Interviewer: Which surface of the target does the binder cover?

Designer: It lies across strands and neighbouring loops of a bacterial RNA 2',3'-cyclic phosphodiesterase, where charged and hydrophobic side chains mingle. No binder here has been made or assayed, so all structures and outcomes are predictions.

Interviewer: The target sequence is: MGKREIVRSFICIDLPSDIKRSIYGFVSEAKKLDSSVKWVEEQNLHLTLKFLGEEPVTKVDKIRNLLSKMIPNLKLSSFRLTLKGFGVFPDWNRPRVIWLGIEGEGVGQLKILRDFIEAEARKLDFVKDSKSFSPHITLGRAKSGKISSMLRAYLEERNDMFLGEFMVGDVILMKSHLLPRGPVYTPIAIFPLKGGQE

The starting template, a helical minibinder of 88 residues, is: MDEEDREFLREVLRRFRRAVEEKGYVDYNDLRQALNQVRVYYKRAWRASGFRDERAADLFRRAEALMDQDDLDDAAVEAFIDEVLALL

Structure prediction before any mutation:
């Protein structure tokens, strides 16, 4: 039990509450168009950088300790992200994930951060992610692989819609606790971005 | 190989199978996690044998090849996981 205590976790960027509220305003209207989608709760909205999976606590502690030392050494200043556009994964013929896009000049910094985290996690034998990085915020999941034509049209008409922008100031290692009503997220560690200022 | 490591892998793979049956589809993160646990287990088994266990080497390499695909073939990975589970 002790050394095999298992934690489901991921590394992410959290969103300011005003941004979550803006996204929820959109989701509230989209819900009316398709009752089969399981929409992400407002408080659970985030930008995932790396899914770590279910791993022993001791393994998660290793990456936590590594990131606490290495992220400051990136000298990466706070950066801005733009929330714009909607889409689905894997494609419109079999939509399983509905997402809000991430754009703006800060995407380069986001990619540097994600690629660094992926490389360090790989050294520790965490699950590999895809080589391509498509930054997004998951809004909902369509388990059937289908969404209504009304919802699809709604999303496609807004594929360029600006929804806000925010500053990224830290990275979070997040625990996911699955409950009957859905996941509850609890921070394990927070890694501020302090480098890069001259 | 540690018996605890083998039991851990067995439980992870069984949980994956139950999740697919309950959901009726294959979840991307669940699939990649299960595949990674197979990879790590057989990498360690191969190393522990002084790199002489050819079955562990094969299973490790097959898991790694599947993981290197950007678009995972769900059916191929499920079949591979079932094969491994039968060996445990």

We begin with Y28M/R39F. What do the original residues touch?

Designer: Both sit in the binder's second helix. Tyr28 grazes target Asp129 and Ser130, while Arg39 forms a salt bridge with target Asp125. Predicted affinity falls sharply, and no reliable binding pose emerges. Phenylalanine cannot pair with a carboxylate, which may matter, but the two mutations cannot be judged separately.

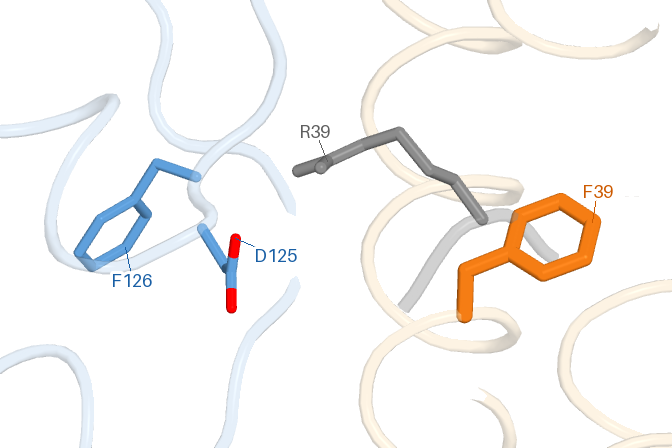
R39F near target Asp125 and Phe126, with the variant overlaid on the earlier pose, the old side chain gray, the new one orange and target residues blue. Dashes in these pictures mark polar contacts in a single prediction; the text follows the consensus of the predictions, so the two can differ.

Interviewer: What about R32L/K43N, in the same helix?

Designer: Binder Arg32 hydrogen-bonds to the backbone of target Lys128, and binder Lys43 pairs with target Asp125. This design underperforms badly in silico, with no dependable placement on the target. Leucine cannot donate a side-chain hydrogen bond, and asparagine is short and neutral, so either could contribute.

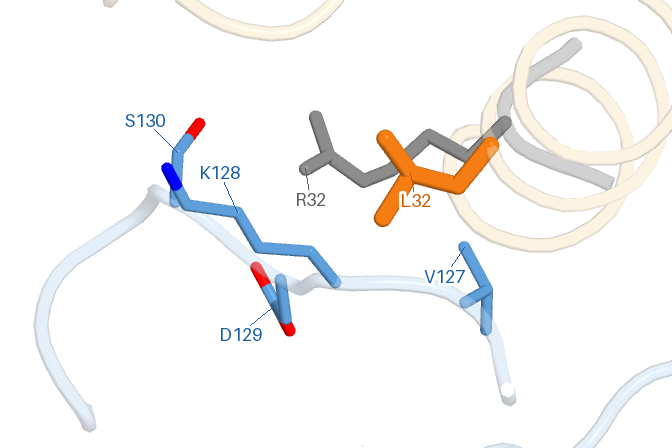
R32L beside target Val127, Lys128, Asp129 and Ser130.

Interviewer: How does E4R fare?

Designer: Glu4, in the binder's first helix, rests against target Arg4 and forms a salt bridge with it. Predicted affinity is essentially unchanged. The new arginine only brushes target Met1 and Gly2, suggesting that the original pairing is dispensable. The template stays as it is.

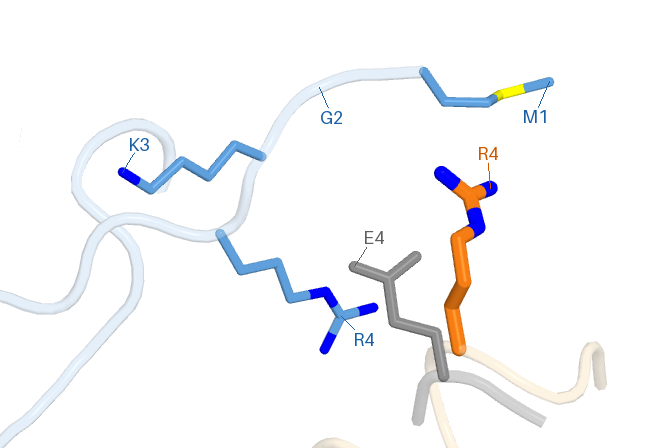
E4R with target Met1, Gly2, Lys3 and Arg4.

Interviewer: And its neighbour, with D5E?

Designer: Binder Asp5 also pairs with target Arg4. The design performs about the same in silico and is not adopted. The longer glutamate hardly reaches Arg4, while binder Tyr28 gains a hydrogen bond to target Asp129. Either these changes offset each other or neither counts for much.

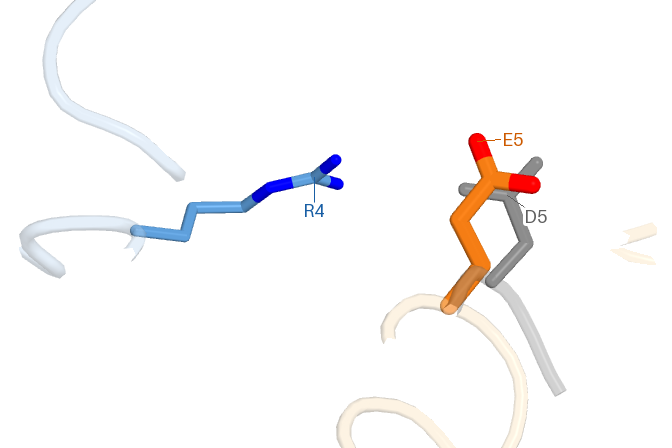
D5E next to target Arg4.

Interviewer: What happens with K43S?

Designer: This replaces the binder lysine paired with target Asp125. Predicted affinity falls. Serine makes no lasting contact, binder Arg39 and Val40 also let go of Asp125, and binder Met67 leaves target Lys128. Binder Glu11 and Arg15 gain contact with target Ile6, and binder Tyr25 bonds to target Arg141, but that apparently cannot offset the loosening around Asp125.

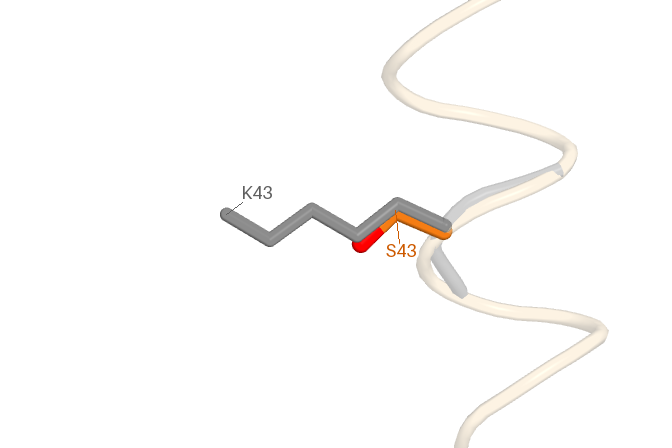
K43S, with the old binder overlaid on the new pose and no target residue near enough to draw.

Interviewer: Take R15H/Q33Y. Where do those sit?

Designer: Arg15, in the binder's first helix, forms a salt bridge with target Glu54. Gln33, in the second, lies against target Phe51, Gly53 and Glu54 and hydrogen-bonds to the Glu54 backbone. There is a steep fall in predicted affinity, and the pose becomes uncertain. Histidine is shorter than arginine and mostly neutral, and tyrosine may be too bulky so close to the strand.

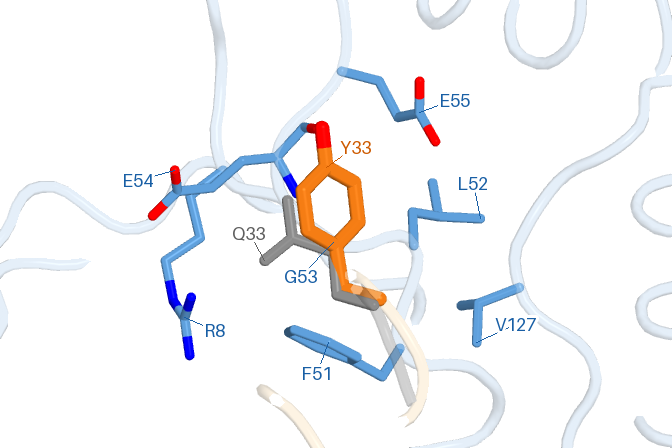
Q33Y, with the variant overlaid on the earlier pose, near target Arg8, Phe51, Gly53, Glu54 and Glu55.

Interviewer: What does Q37N do?

Designer: Gln37, in the binder's second helix, hydrogen-bonds to target Glu55. The mutant outperforms the template in silico and replaces it. Asn37 itself only skims target Glu54 and Glu55. However, binder Phe8 now meets Glu55, and binder Glu11 and Arg15 settle against target Ile6. Binder Lys43 loses its bridge to target Asp125, and binder Met67 slips off target Lys128. The shorter amide may let the first helix sit closer.

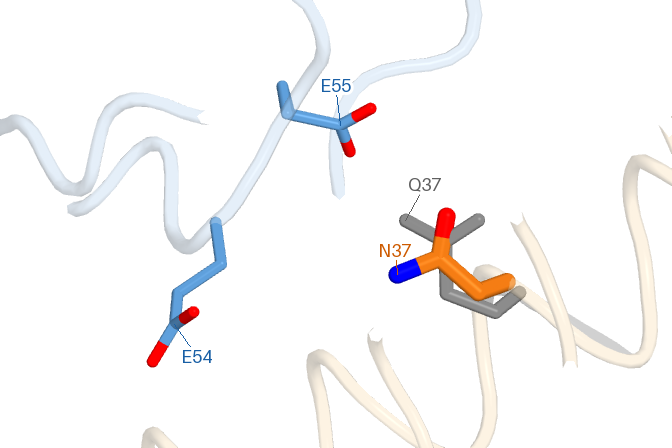
Q37N beside target Glu54 and Glu55.

Interviewer: With Asn37 in place, what comes of E11F/M67V?

Designer: Binder Glu11 lies against target Ile6, and Met67, in the third helix, just grazes target Val127. Predicted affinity falls a long way. Phe11 finds no stable partner, and Val67 only brushes target Lys128. Binder Phe8, Arg15 and Gln33 lose their packing against target Glu55, Ile6 and Phe51, respectively. A nearby isoleucine evidently does not guarantee room for a ring, though the valine could also be responsible.

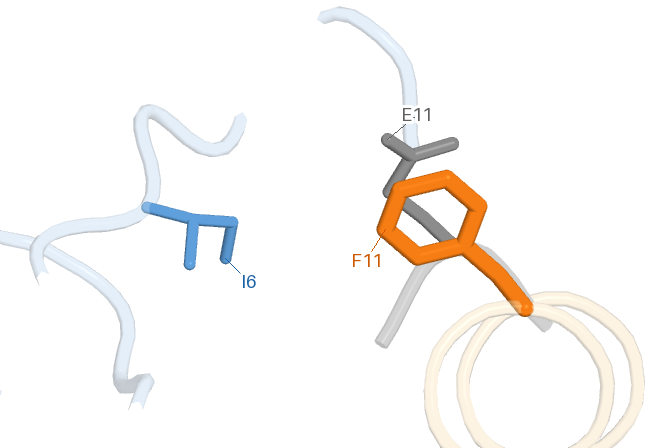
E11F near target Ile6.

Interviewer: How about F8Y/N29E?

Designer: Binder Phe8 nestles among target Arg4, Ile6, Glu55 and Pro56, while Asn29, in the second helix, rests on target Phe51. The pair underperforms heavily in silico and yields no trustworthy pose. Both mutations add polarity at packed positions, and burying a hydroxyl or a charge without a partner could be costly.

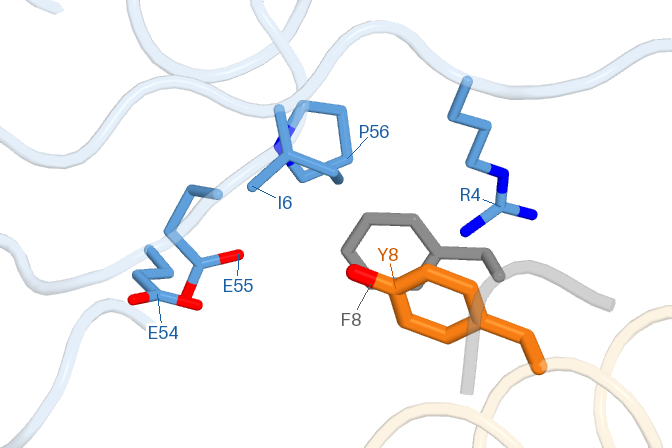
F8Y among target Arg4, Ile6, Glu54, Glu55 and Pro56.

Interviewer: What is predicted for R32A?

Designer: Binder Arg32 still bonds to the backbone of target Lys128. With alanine there, predicted affinity falls. Ala32 scarcely touches target Val127, and the packing that arrived with Asn37 disappears. Binder Lys43 regains target Asp125, binder Asp70 pairs with target Lys131, and binder Tyr25 meets target Arg96, yet these do not compensate. The backbone bond probably helps position the binder.

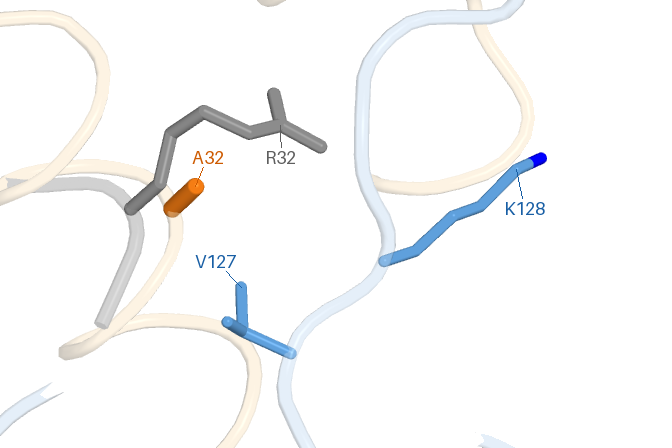
R32A beside target Val127 and Lys128.

Interviewer: And D30L?

Designer: Asp30, in the binder's second helix, forms a salt bridge with target Arg8. The design underperforms by a wide margin in silico. Leucine makes no persistent contact, binder Glu11 leaves target Ile6, and binder Gln33 leaves target Phe51. A close approach between the like charges of binder Lys23 and target Arg8 also goes, without rescuing the design. This single mutation suggests that Arg8 needs its acidic partner.

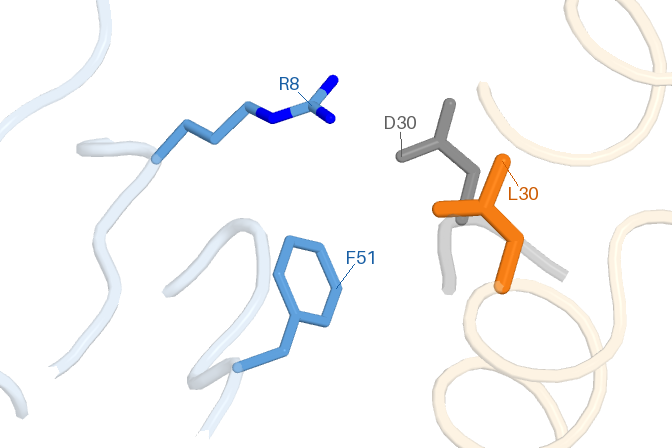
D30L with target Arg8 and Phe51.

Interviewer: What about Q33N/K43R?

Designer: Binder Gln33 lies along target Phe51, Gly53 and Glu54, bonding to the Glu54 backbone and to Glu55. Binder Lys43 has no steady partner in this template. Predicted affinity rises greatly, and both mutations are carried forward. Asn33 keeps the hydrogen bonds and the Gly53 contact, while Arg43 forms a salt bridge with target Asp125. Binder Asn37 now bonds to the Glu54 backbone too, although binder Arg15 no longer packs against that residue. A shorter amide may fit the strand more snugly, and arginine may reach Asp125 more readily, but neither can take sole credit.

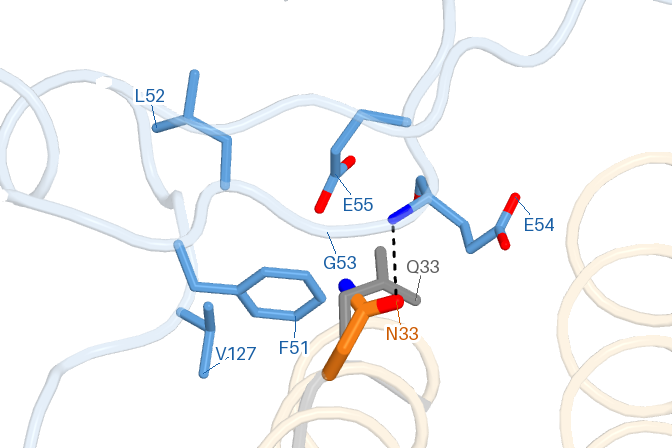
Q33N near target Phe51, Leu52, Gly53, Glu54, Glu55 and Val127.

Interviewer: On that template, how does Y28R/R39F do?

Designer: Binder Tyr28 has no regular contact, and binder Arg39 pairs with target Asp125. The result is a large fall in predicted affinity. Neither new side chain engages the target. Binder Glu4, Phe8 and Tyr25 lose contacts with target Arg4, Glu55 and Lys143, respectively, and binder Lys23 approaches the similarly charged target Arg141. Losing the Asp125 bridge is a plausible cause, but position 28 again changes alongside it.

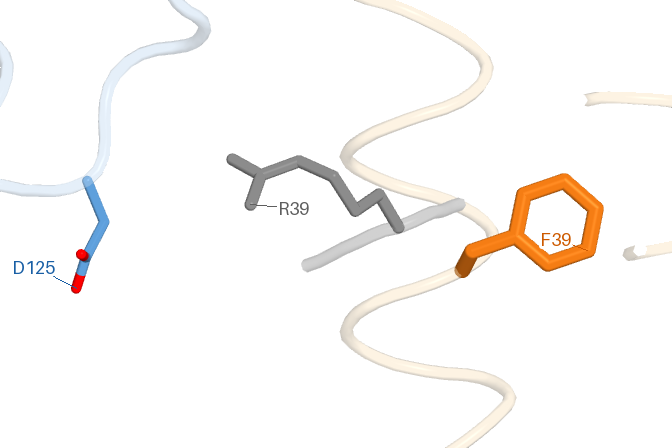
R39F near target Asp125.

Interviewer: What do you see for M1G/R14G?

Designer: Neither Met1, at the binder's tip, nor Arg14, in its first helix, holds a steady target contact. The design underperforms in silico. The glycines make no lasting contacts either, so direct interactions do not explain it. Binder Phe8 and Tyr41 lose their hold on target Arg4, and binder Asn37 loses its backbone bond. Glycine at position 14 might destabilize the helix.

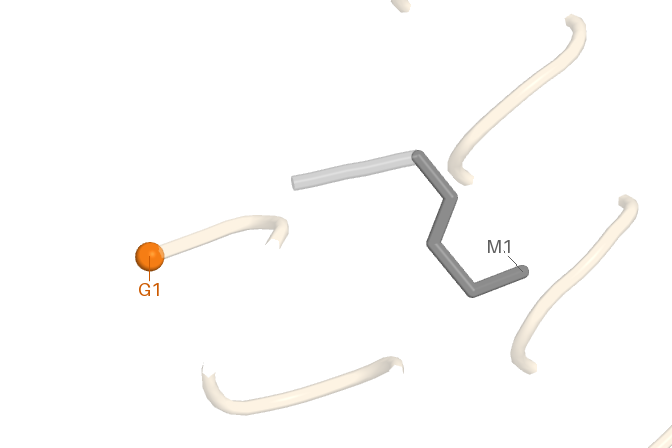
M1G, with the old binder overlaid on the new pose and no target residue within drawing range.

Interviewer: And R15Q/R39E?

Designer: Binder Arg15 leans on target Ile6 and pairs with target Glu54, while binder Arg39 pairs with target Asp125. Predicted affinity falls steeply. Gln15 touches Ile6 and Glu54 without a salt bridge, and Glu39 has no stable partner. The binder shifts, bringing its Glu22 to target Lys38 and pulling its Asn29 off target Phe51. Repulsion between Glu39 and Asp125 may add to the cost of the two lost bridges.

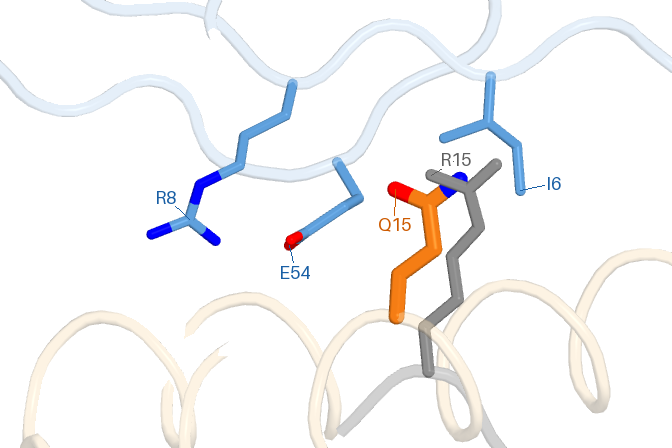
R15Q with target Ile6, Arg8 and Glu54.

Interviewer: What does R32Q give?

Designer: It replaces the binder arginine bonded to the backbone of target Lys128, and it underperforms the template in silico. Gln32 merely brushes target Val127. Binder Asn37 loses its bond to the target Glu54 backbone, while binder Tyr28 gains contact with target Lys131. Glutamine can donate hydrogen bonds, but like alanine and leucine it lacks arginine's reach and charge, which this position seems to need.

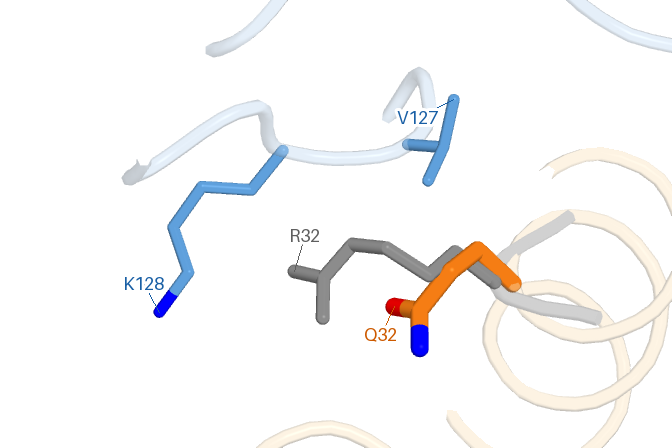
R32Q beside target Val127 and Lys128.

Interviewer: Which design is best overall?

Designer: The one carrying Q33N/Q37N/K43R, which far outperforms the start in silico and has a confidently predicted interface. Its sequence is: MDEEDREFLREVLRRFRRAVEEKGYVDYNDLRNALNNVRVYYRRAWRASGFRDERAADLFRRAEALMDQDDLDDAAVEAFIDEVLALL

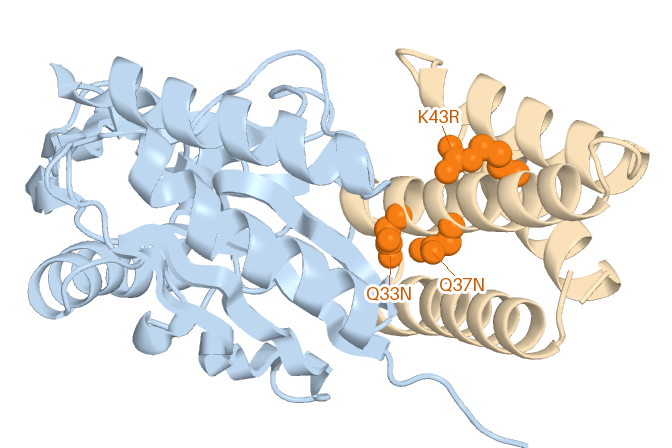
The final complex, with the target pale blue, the binder pale orange and the side chains that differ from the start as orange spheres.

Interviewer: What does this target want from a binder?

Designer: The predictions favor short amides at binder positions 33 and 37, bonding to the strand at target Glu54. They favor an acid at 30 for target Arg8 and arginine at 32 for the target Lys128 backbone. Binder arginines at 39 and 43 suit target Asp125, and one at 15 suits target Glu54, while binder Phe8 and Asn29 supply packing against target Ile6, Pro56 and Phe51. Support for these last five side chains comes from paired mutations, so it is less certain.

The binder's acids at 4 and 5 appear individually negotiable. The predictions argue against a hydrophobic residue at 30, shorter neutral side chains at 32, and serine at 43. More tentatively, they disfavor removing or reversing the charge at 39, rings at 11 or 33, added polarity at 8 or 29, and glycine within the first helix.